Student: What surface does this 86-residue minibinder cover on the bacterial phosphohistidine phosphatase SixA?

The target is: MKNLYLTRHAKSSWGNPGLADIDRPLNGRGKKAAPLMGKLIVDRGENPELLISSPANRAFSTAKEFAKEMGCAETNIIVNRAIYGAGAQQLLNLVQDVDDLYNSIMLFGHNPTFTSFGNMVSGENIMNIVTCGVVRIDFEFSSWKNIDFNSGRMIYYEYPKKYTDTQ

The starting binder is: MDDKQLREYLDDGNDLSDALEDMSDPAERREFLKRALTEAERQVKEILEALESGNLGGYTPIERRVRIRMYEAKAAEARKLLAELE

Predicted starting complex, target first:
């Protein structure tokens, strides 16, 4: 059994037009949503063994908050540049290359690809993974190498608005 | 936000209200929402044309229909927010 978590980065700021896209930080709501969603994973009794993040500030900042809630040191978060700007096939290759010692992994990345990839591996048709949304997909395989499109089962899609009044 | 950034913002499925948090000027908000509405409607039309012609650019028809739903939701959000400004 392999467990894949897809986490779209939390809400980011557009208030500094001089920043490169990769450097855009979380905004105030993103900073609140990330620890809330990290705690949600812990409260479910779930503990992804490996956290892999895009190098983008907004993605890595989200991963740091999840790691904090999980009791994981941020130096243990794997930064993989391939996630930044990846297509669905590139994400599939990344997941297939994970060491089979790990049975559960969480990726932190970006739309539209995370929504597309989640749908493609699970056969679902989610319209959109919202910022800081978490999708869990399970695969009945002993190796990540066997993961392919339509080979997983979506267990849940959780997001901040299910757990907070946003207005 | 330039046109490329706006397209990416919508393509990512972001809430329009989140972008407004970085805009204090009512005129800027209205212009952003009008641009977002125009772009969302343009995307729906473009995808419908792709489905009709069969030129799907490597996407399945199902994936294209999911994208139409997303852009229609953005257009609806833009119309709602514009009405609230008036």
């Amino acid at each position: 059994m392999k467990n894949l978590y897809l986490t779209r980065h939390a809400k980011s700021s557009w208030g500094n037009p001089g920043l490169a896209d990769i450097d855009r930080p979380l905004n105030g709501r993103g900073k609140k949503a990330a620890p809330l969603m990290g705690k949600l994973i812990v409260d479910r009794g779930e503990n992804p063994e490996l956290l892999i993040s895009s190098p983008a500030n907004r993605a890595f900042s989200t991963a740091k908050e999840f790691a904090k809630e999980m009791g994981c040191a941020e130096t243990n978060i794997i930064v993989n540049r391939a996630i930044y700007g990846a297509g669905a096939q590139q994400l599939l290759n990344l997941v297939q290359d994970v060491d089979d010692l790990y049975n559960s992994i969480m990726l932190f990345g970006h739309n539209p690809t995370f929504t597309s990839f989640g749908n493609m591996v699970s056969g679902e048709n989610i319209m959109n993974i919202v910022t800081c949304g978490v999708v869990r997909i399970d695969f009945e395989f002993s190796s990540w190498k066997n993961i392919d499109f339509n080979s997983g089962r979506m267990i849940y899609y959780e997001y901040p608005k299910k757990y907070t009044d946003t207005q | 936000m330039d046109d490329k950034q706006l397209r990416e913002y919508l393509d990512d499925g972001n809430d329009l209200s989140d972008a407004l948090e970085d805009m204090s000027d009512p005129a800027e908000r209205r212009e952003f929402l009008k641009r977002a509405l125009t772009e969302a409607e343009r995307q729906v039309k473009e995808i419908l044309e792709a489905l009709e012609s069969g030129n799907l650019g490597g996407y399945t028809p199902i994936e294209r229909r999911v994208r139409i739903r997303m852009y229609e939701a953005k257009a609806a959000e833009a119309r709602k927010l514009l009405a609230e400004l008036e």

Tutor: Mostly loops, which present the target's Trp14, Pro112 and Met127 along with a basic group of residues: Arg8, Lys11, Arg29 and Lys161. All structures and outcomes here are computed, not measured.

Student: With that binder as the baseline, what do Asp15→Glu and Asp22→Pro do?

Tutor: Predicted binding is greatly reduced, and no reliable pose emerges. Lengthening Asp15 may disturb its salt bridge to target Lys161, while proline may distort the binder's helix 2.

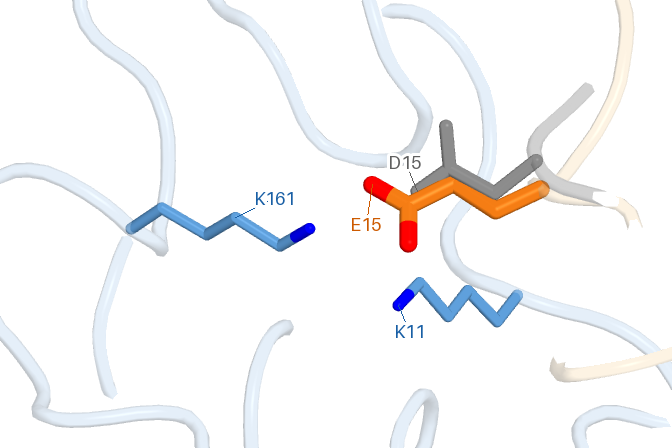
Asp15→Glu is overlaid on the earlier pose, with the old side chain gray, the new one orange, and target Lys11 and Lys161 blue. The close-ups each come from a single predicted structure, whose polar contacts are dashed; the text goes by what most predictions agree on, which may be fewer bonds.

Student: And Asp22→Glu alone?

Tutor: It scores below the baseline. Neither side chain steadily touches the target, so the effect seems indirect. Despite some new contacts, the binder loses links to target Asn111, Asn128 and Lys161.

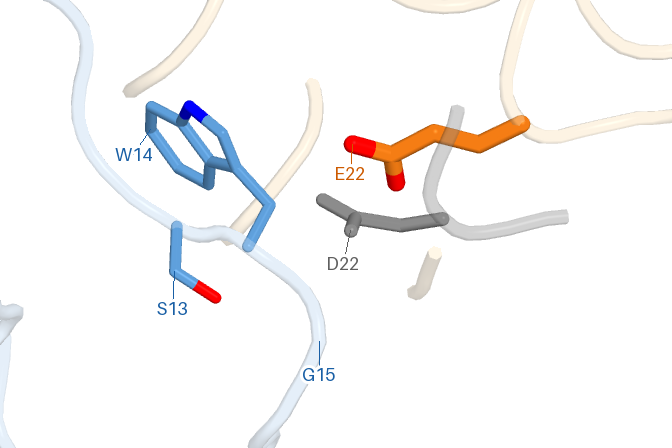
Asp22→Glu is shown with target Ser13, Trp14 and Gly15.

Student: What about Asp12→Thr with Asp22→Ser?

Tutor: A much weaker binder is expected, with no dependable placement. In helix 1, Asp12 hydrogen-bonds through its backbone to target Arg8 and Asn111. Branched threonine might upset that geometry, though the serine could also contribute.

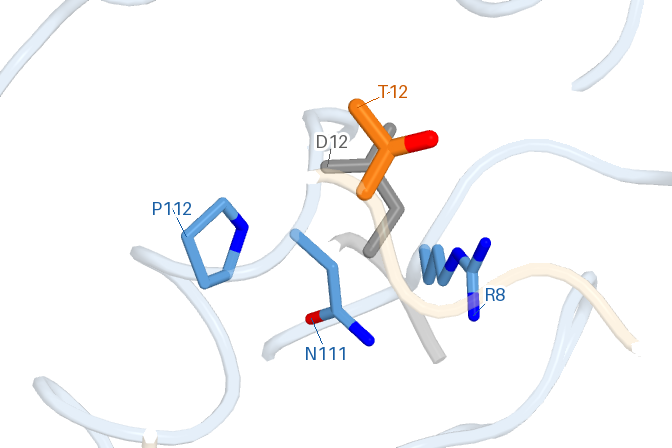
Asp12→Thr appears with target Arg8, Asn111 and Pro112.

Student: Asn14→Ala and Glu21→Tyr?

Tutor: They are predicted to impair binding severely, leaving the pose uncertain. Alanine cannot make Asn14's hydrogen bond to target Arg8, and tyrosine lacks the charge for Glu21's salt bridge to target Arg29.

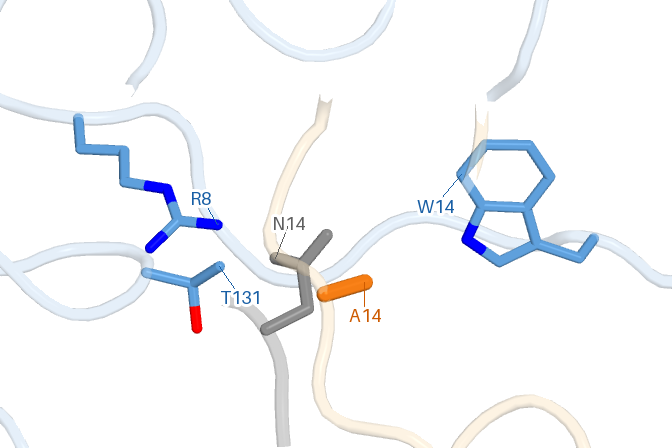
Asn14→Ala is drawn with target Arg8, Trp14 and Thr131.

Student: How do Asp15→Gln and Asp18→Trp fare?

Tutor: They score far below the baseline, without a convincing pose. Asp15 pairs with target Lys161, and Asp18 with target Lys11 and Arg29. Removing both acids probably spoils the match to this positive surface.

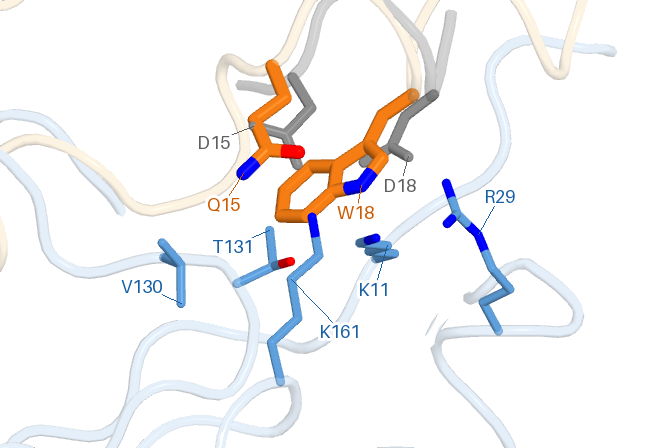
Asp18→Trp and Asp15→Gln are overlaid on the earlier pose with target Lys11, Arg29 and Lys161.

Student: What of Asp11→Ala with Asp12→Gln?

Tutor: Predicted binding is improved, and this becomes the baseline. Gln12 keeps the backbone bonds to target Arg8 and Asn111, and its longer, neutral side chain now rests against target Trp14 and Asn111. Position 11 only grazes target Pro112 either way. The added packing may explain the gain, but neither substitution is tested alone.

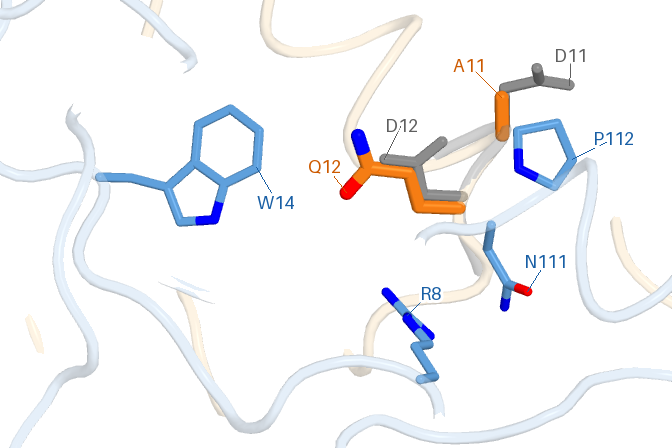
Asp12→Gln and Asp11→Ala are shown with target Arg8, Trp14, Asn111 and Pro112.

Student: Tyr59→Leu and Glu63→Arg?

Tutor: This pair is predicted to destabilize the complex greatly. Both original residues lie against target Met120. Arg63 keeps that contact and bonds to the backbone of target Asn119, but Leu59 loses its hold. Losing the aromatic ring or reversing the charge could be responsible.

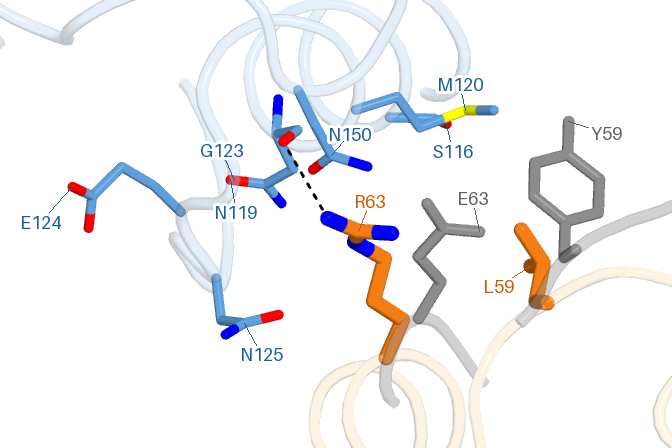
Glu63→Arg and Tyr59→Leu appear with target Ser116, Asn119 and Met120.

Student: What happens with Gly13→Arg and Val66→Leu?

Tutor: Predicted binding is sharply reduced, and the binder cannot be placed reliably. Gly13's backbone bonds to target Asn128, perhaps using a loop shape that suits glycine. On helix 4, leucine might crowd the spot where Val66 meets target Asn125.

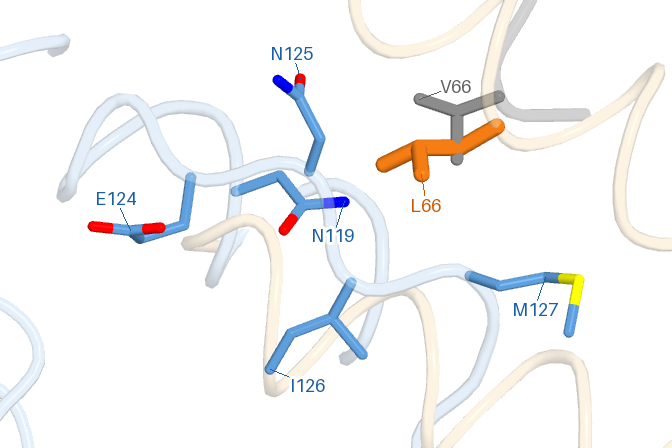
Val66→Leu is overlaid on the earlier pose with target Asn119, Asn125 and Met127.

Student: And Glu21→Gln with Ala73→Asp?

Tutor: This is expected to be a far weaker binder. Glu21's salt bridge to target Arg29 gives way to a hydrogen bond and packing, while Asp73 puts a charge against target Met127, where alanine sat. Either seems unfavorable, and the pose shifts, losing bonds to target Asn111 and Asn128.

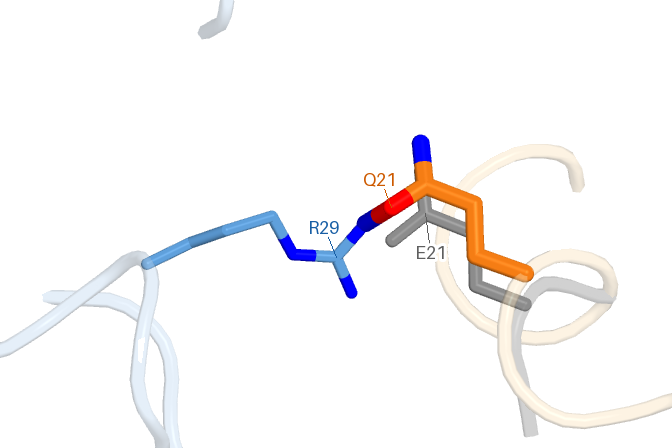
Glu21→Gln is drawn with target Arg29.

Student: What does Ala19→Ile do?

Tutor: It is predicted to improve binding and joins the baseline. Alanine makes no lasting contact from helix 2, whereas isoleucine reaches target Trp14, plausibly covering more of its hydrophobic ring. The pose shifts too, adding helix 4 contacts with target Thr115, Met120 and Asn125.

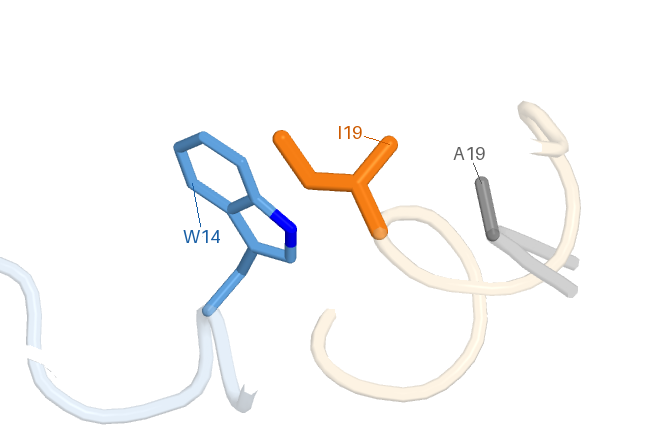
Ala19→Ile is shown with target Trp14.

Student: Suppose two positions revert, with Gln12→Asp and Ile19→Ala?

Tutor: The design scores far below the baseline. Position 12 keeps its bond to target Arg8 but lets go of target Asn111, and position 19 no longer reaches target Trp14. That fits the earlier gains without separating their contributions.

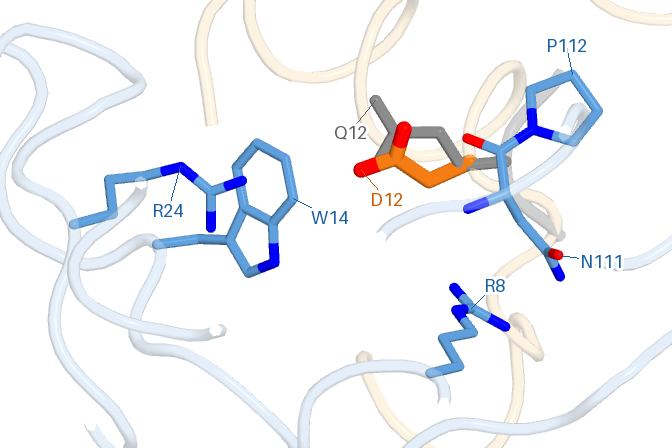
Gln12→Asp appears with target Arg8, Trp14 and Asn111.

Student: How about Tyr9→Ile and Gln12→Tyr?

Tutor: They are predicted to impair binding heavily. Ile9 still touches target Trp14, but Tyr12 trades the bonds to target Arg8 and Asn111 for contact with target Tyr84. The pose moves and binder Asn14 loses its bond to target Arg8, suggesting that the ring fits poorly.

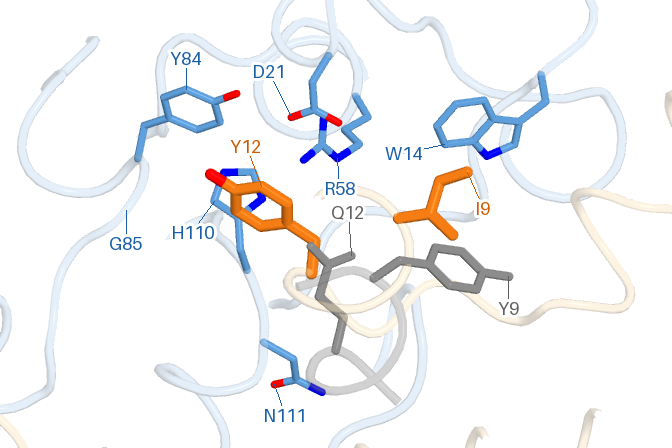
Gln12→Tyr and Tyr9→Ile are drawn with target Trp14, Tyr84 and Asn111.

Student: Gln12→Leu by itself?

Tutor: Predicted binding is greatly reduced, with no trustworthy pose. This trial isolates position 12: a branched hydrocarbon apparently suits the polar surroundings of target Arg8 and Asn111 much less than glutamine's flexible chain and amide.

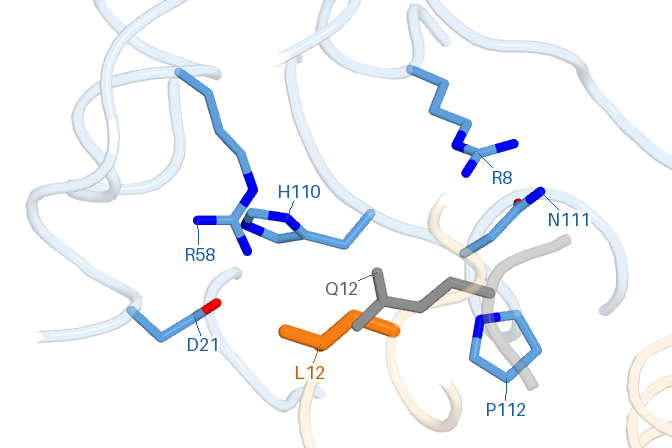
Gln12→Leu is shown with target Arg8, His110 and Asn111.

Student: What about Ile19→Ser with Thr60→Met?

Tutor: Expect a much weaker binder. Small, polar serine loses the packing against target Trp14, and methionine fails to keep loop residue Thr60's contact with target Met120. The pose shifts, and either loss could matter.

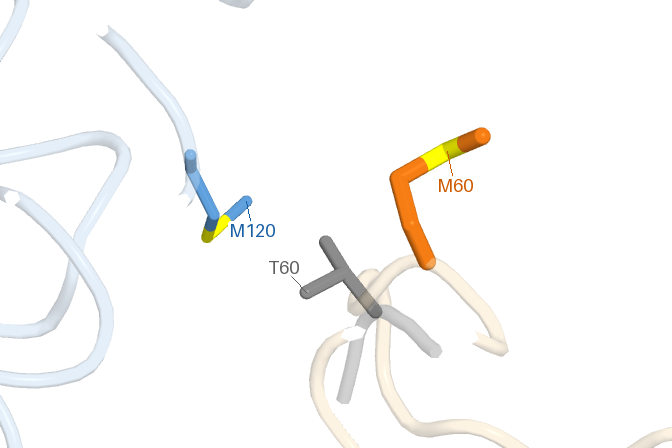
Thr60→Met appears with target Met120.

Student: And Asp22→Glu with Ile62→Glu?

Tutor: Together they are predicted to stabilize the complex, and both enter the baseline. Glu22 bonds to the backbone of target Trp14 and Gly15, as Asp22 by now does too. Glu62 gives up isoleucine's contact with target Met120 and only brushes target Asn125, while binder Tyr59 settles against target Ala88, Ser116 and Met120. That rearrangement may help, since the substituted residues' own contacts don't explain the gain. Asp22→Glu alone scores below the starting design, so its partner or the changed background probably matters.

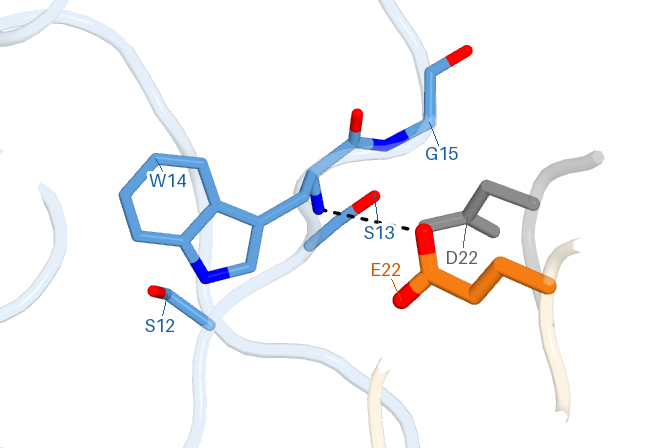
Asp22→Glu is drawn with target Ser12, Ser13, Trp14 and Gly15.

Student: What do Asn14→Val and Arg67→His do?

Tutor: They score far below the baseline. His67 keeps arginine's contact with target Pro112, but Val14 leans on target Trp14 in place of bonding to target Arg8. The pose shifts and bonds to target Asn111 and Asn128 disappear, so Asn14 may help position its loop.

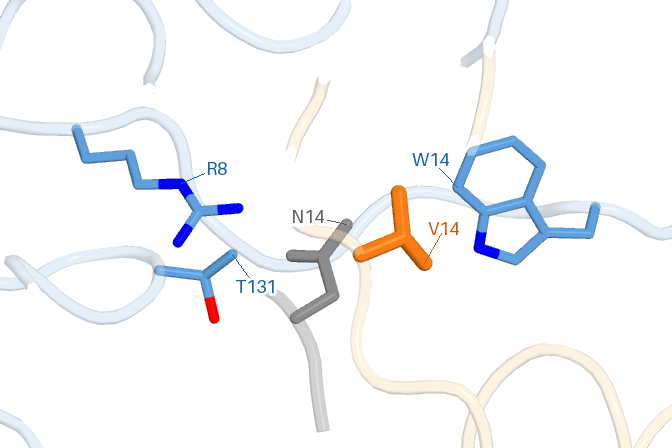
Asn14→Val is shown with target Arg8, Trp14 and Thr131.

Student: Which design comes out best overall?

Tutor: The one carrying Asp11→Ala, Asp12→Gln, Ala19→Ile, Asp22→Glu and Ile62→Glu. It scores far above the start, with a confidently predicted interface.

Its sequence is: MDDKQLREYLAQGNDLSDILEEMSDPAERREFLKRALTEAERQVKEILEALESGNLGGYTPEERRVRIRMYEAKAAEARKLLAELE

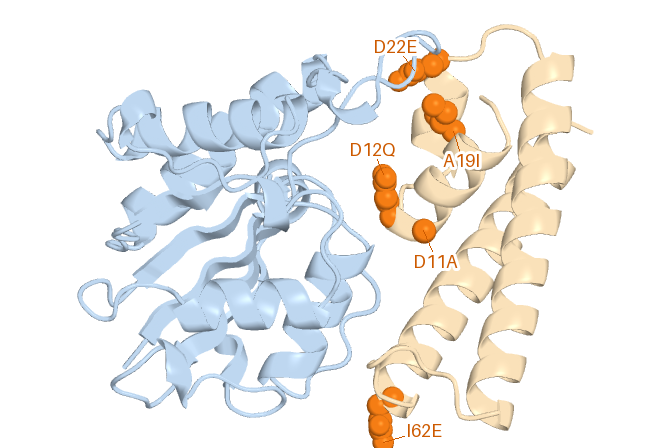
The final complex shows the target in pale blue and the binder in pale orange, with side chains that differ from the start as orange spheres.

Student: So what does this target want from a binder?

Tutor: The predictions favor a polar anchor of binder Gln12, Gly13 and Asn14, hydrogen-bonded to target Arg8, Asn111 and Asn128. They also favor acids at binder positions 15, 18 and 21, facing target Lys161, Lys11 and Arg29.

Around target Trp14, the preferred design places aromatic Tyr9 and hydrophobic Ile19, with Glu22 bonding to the target backbone. Binder Tyr59 and Glu63 cover target Ser116 and Met120, while nonpolar Val66 and Met70 cover target Met127.

The predictions argue against leucine at binder position 12. Less directly, since the evidence comes from paired substitutions, they discourage threonine or tyrosine there, replacing Gly13 or Asn14, neutralizing the salt-bridging acids, shrinking Ile19, putting proline in helix 2, or setting a charge against target Met127.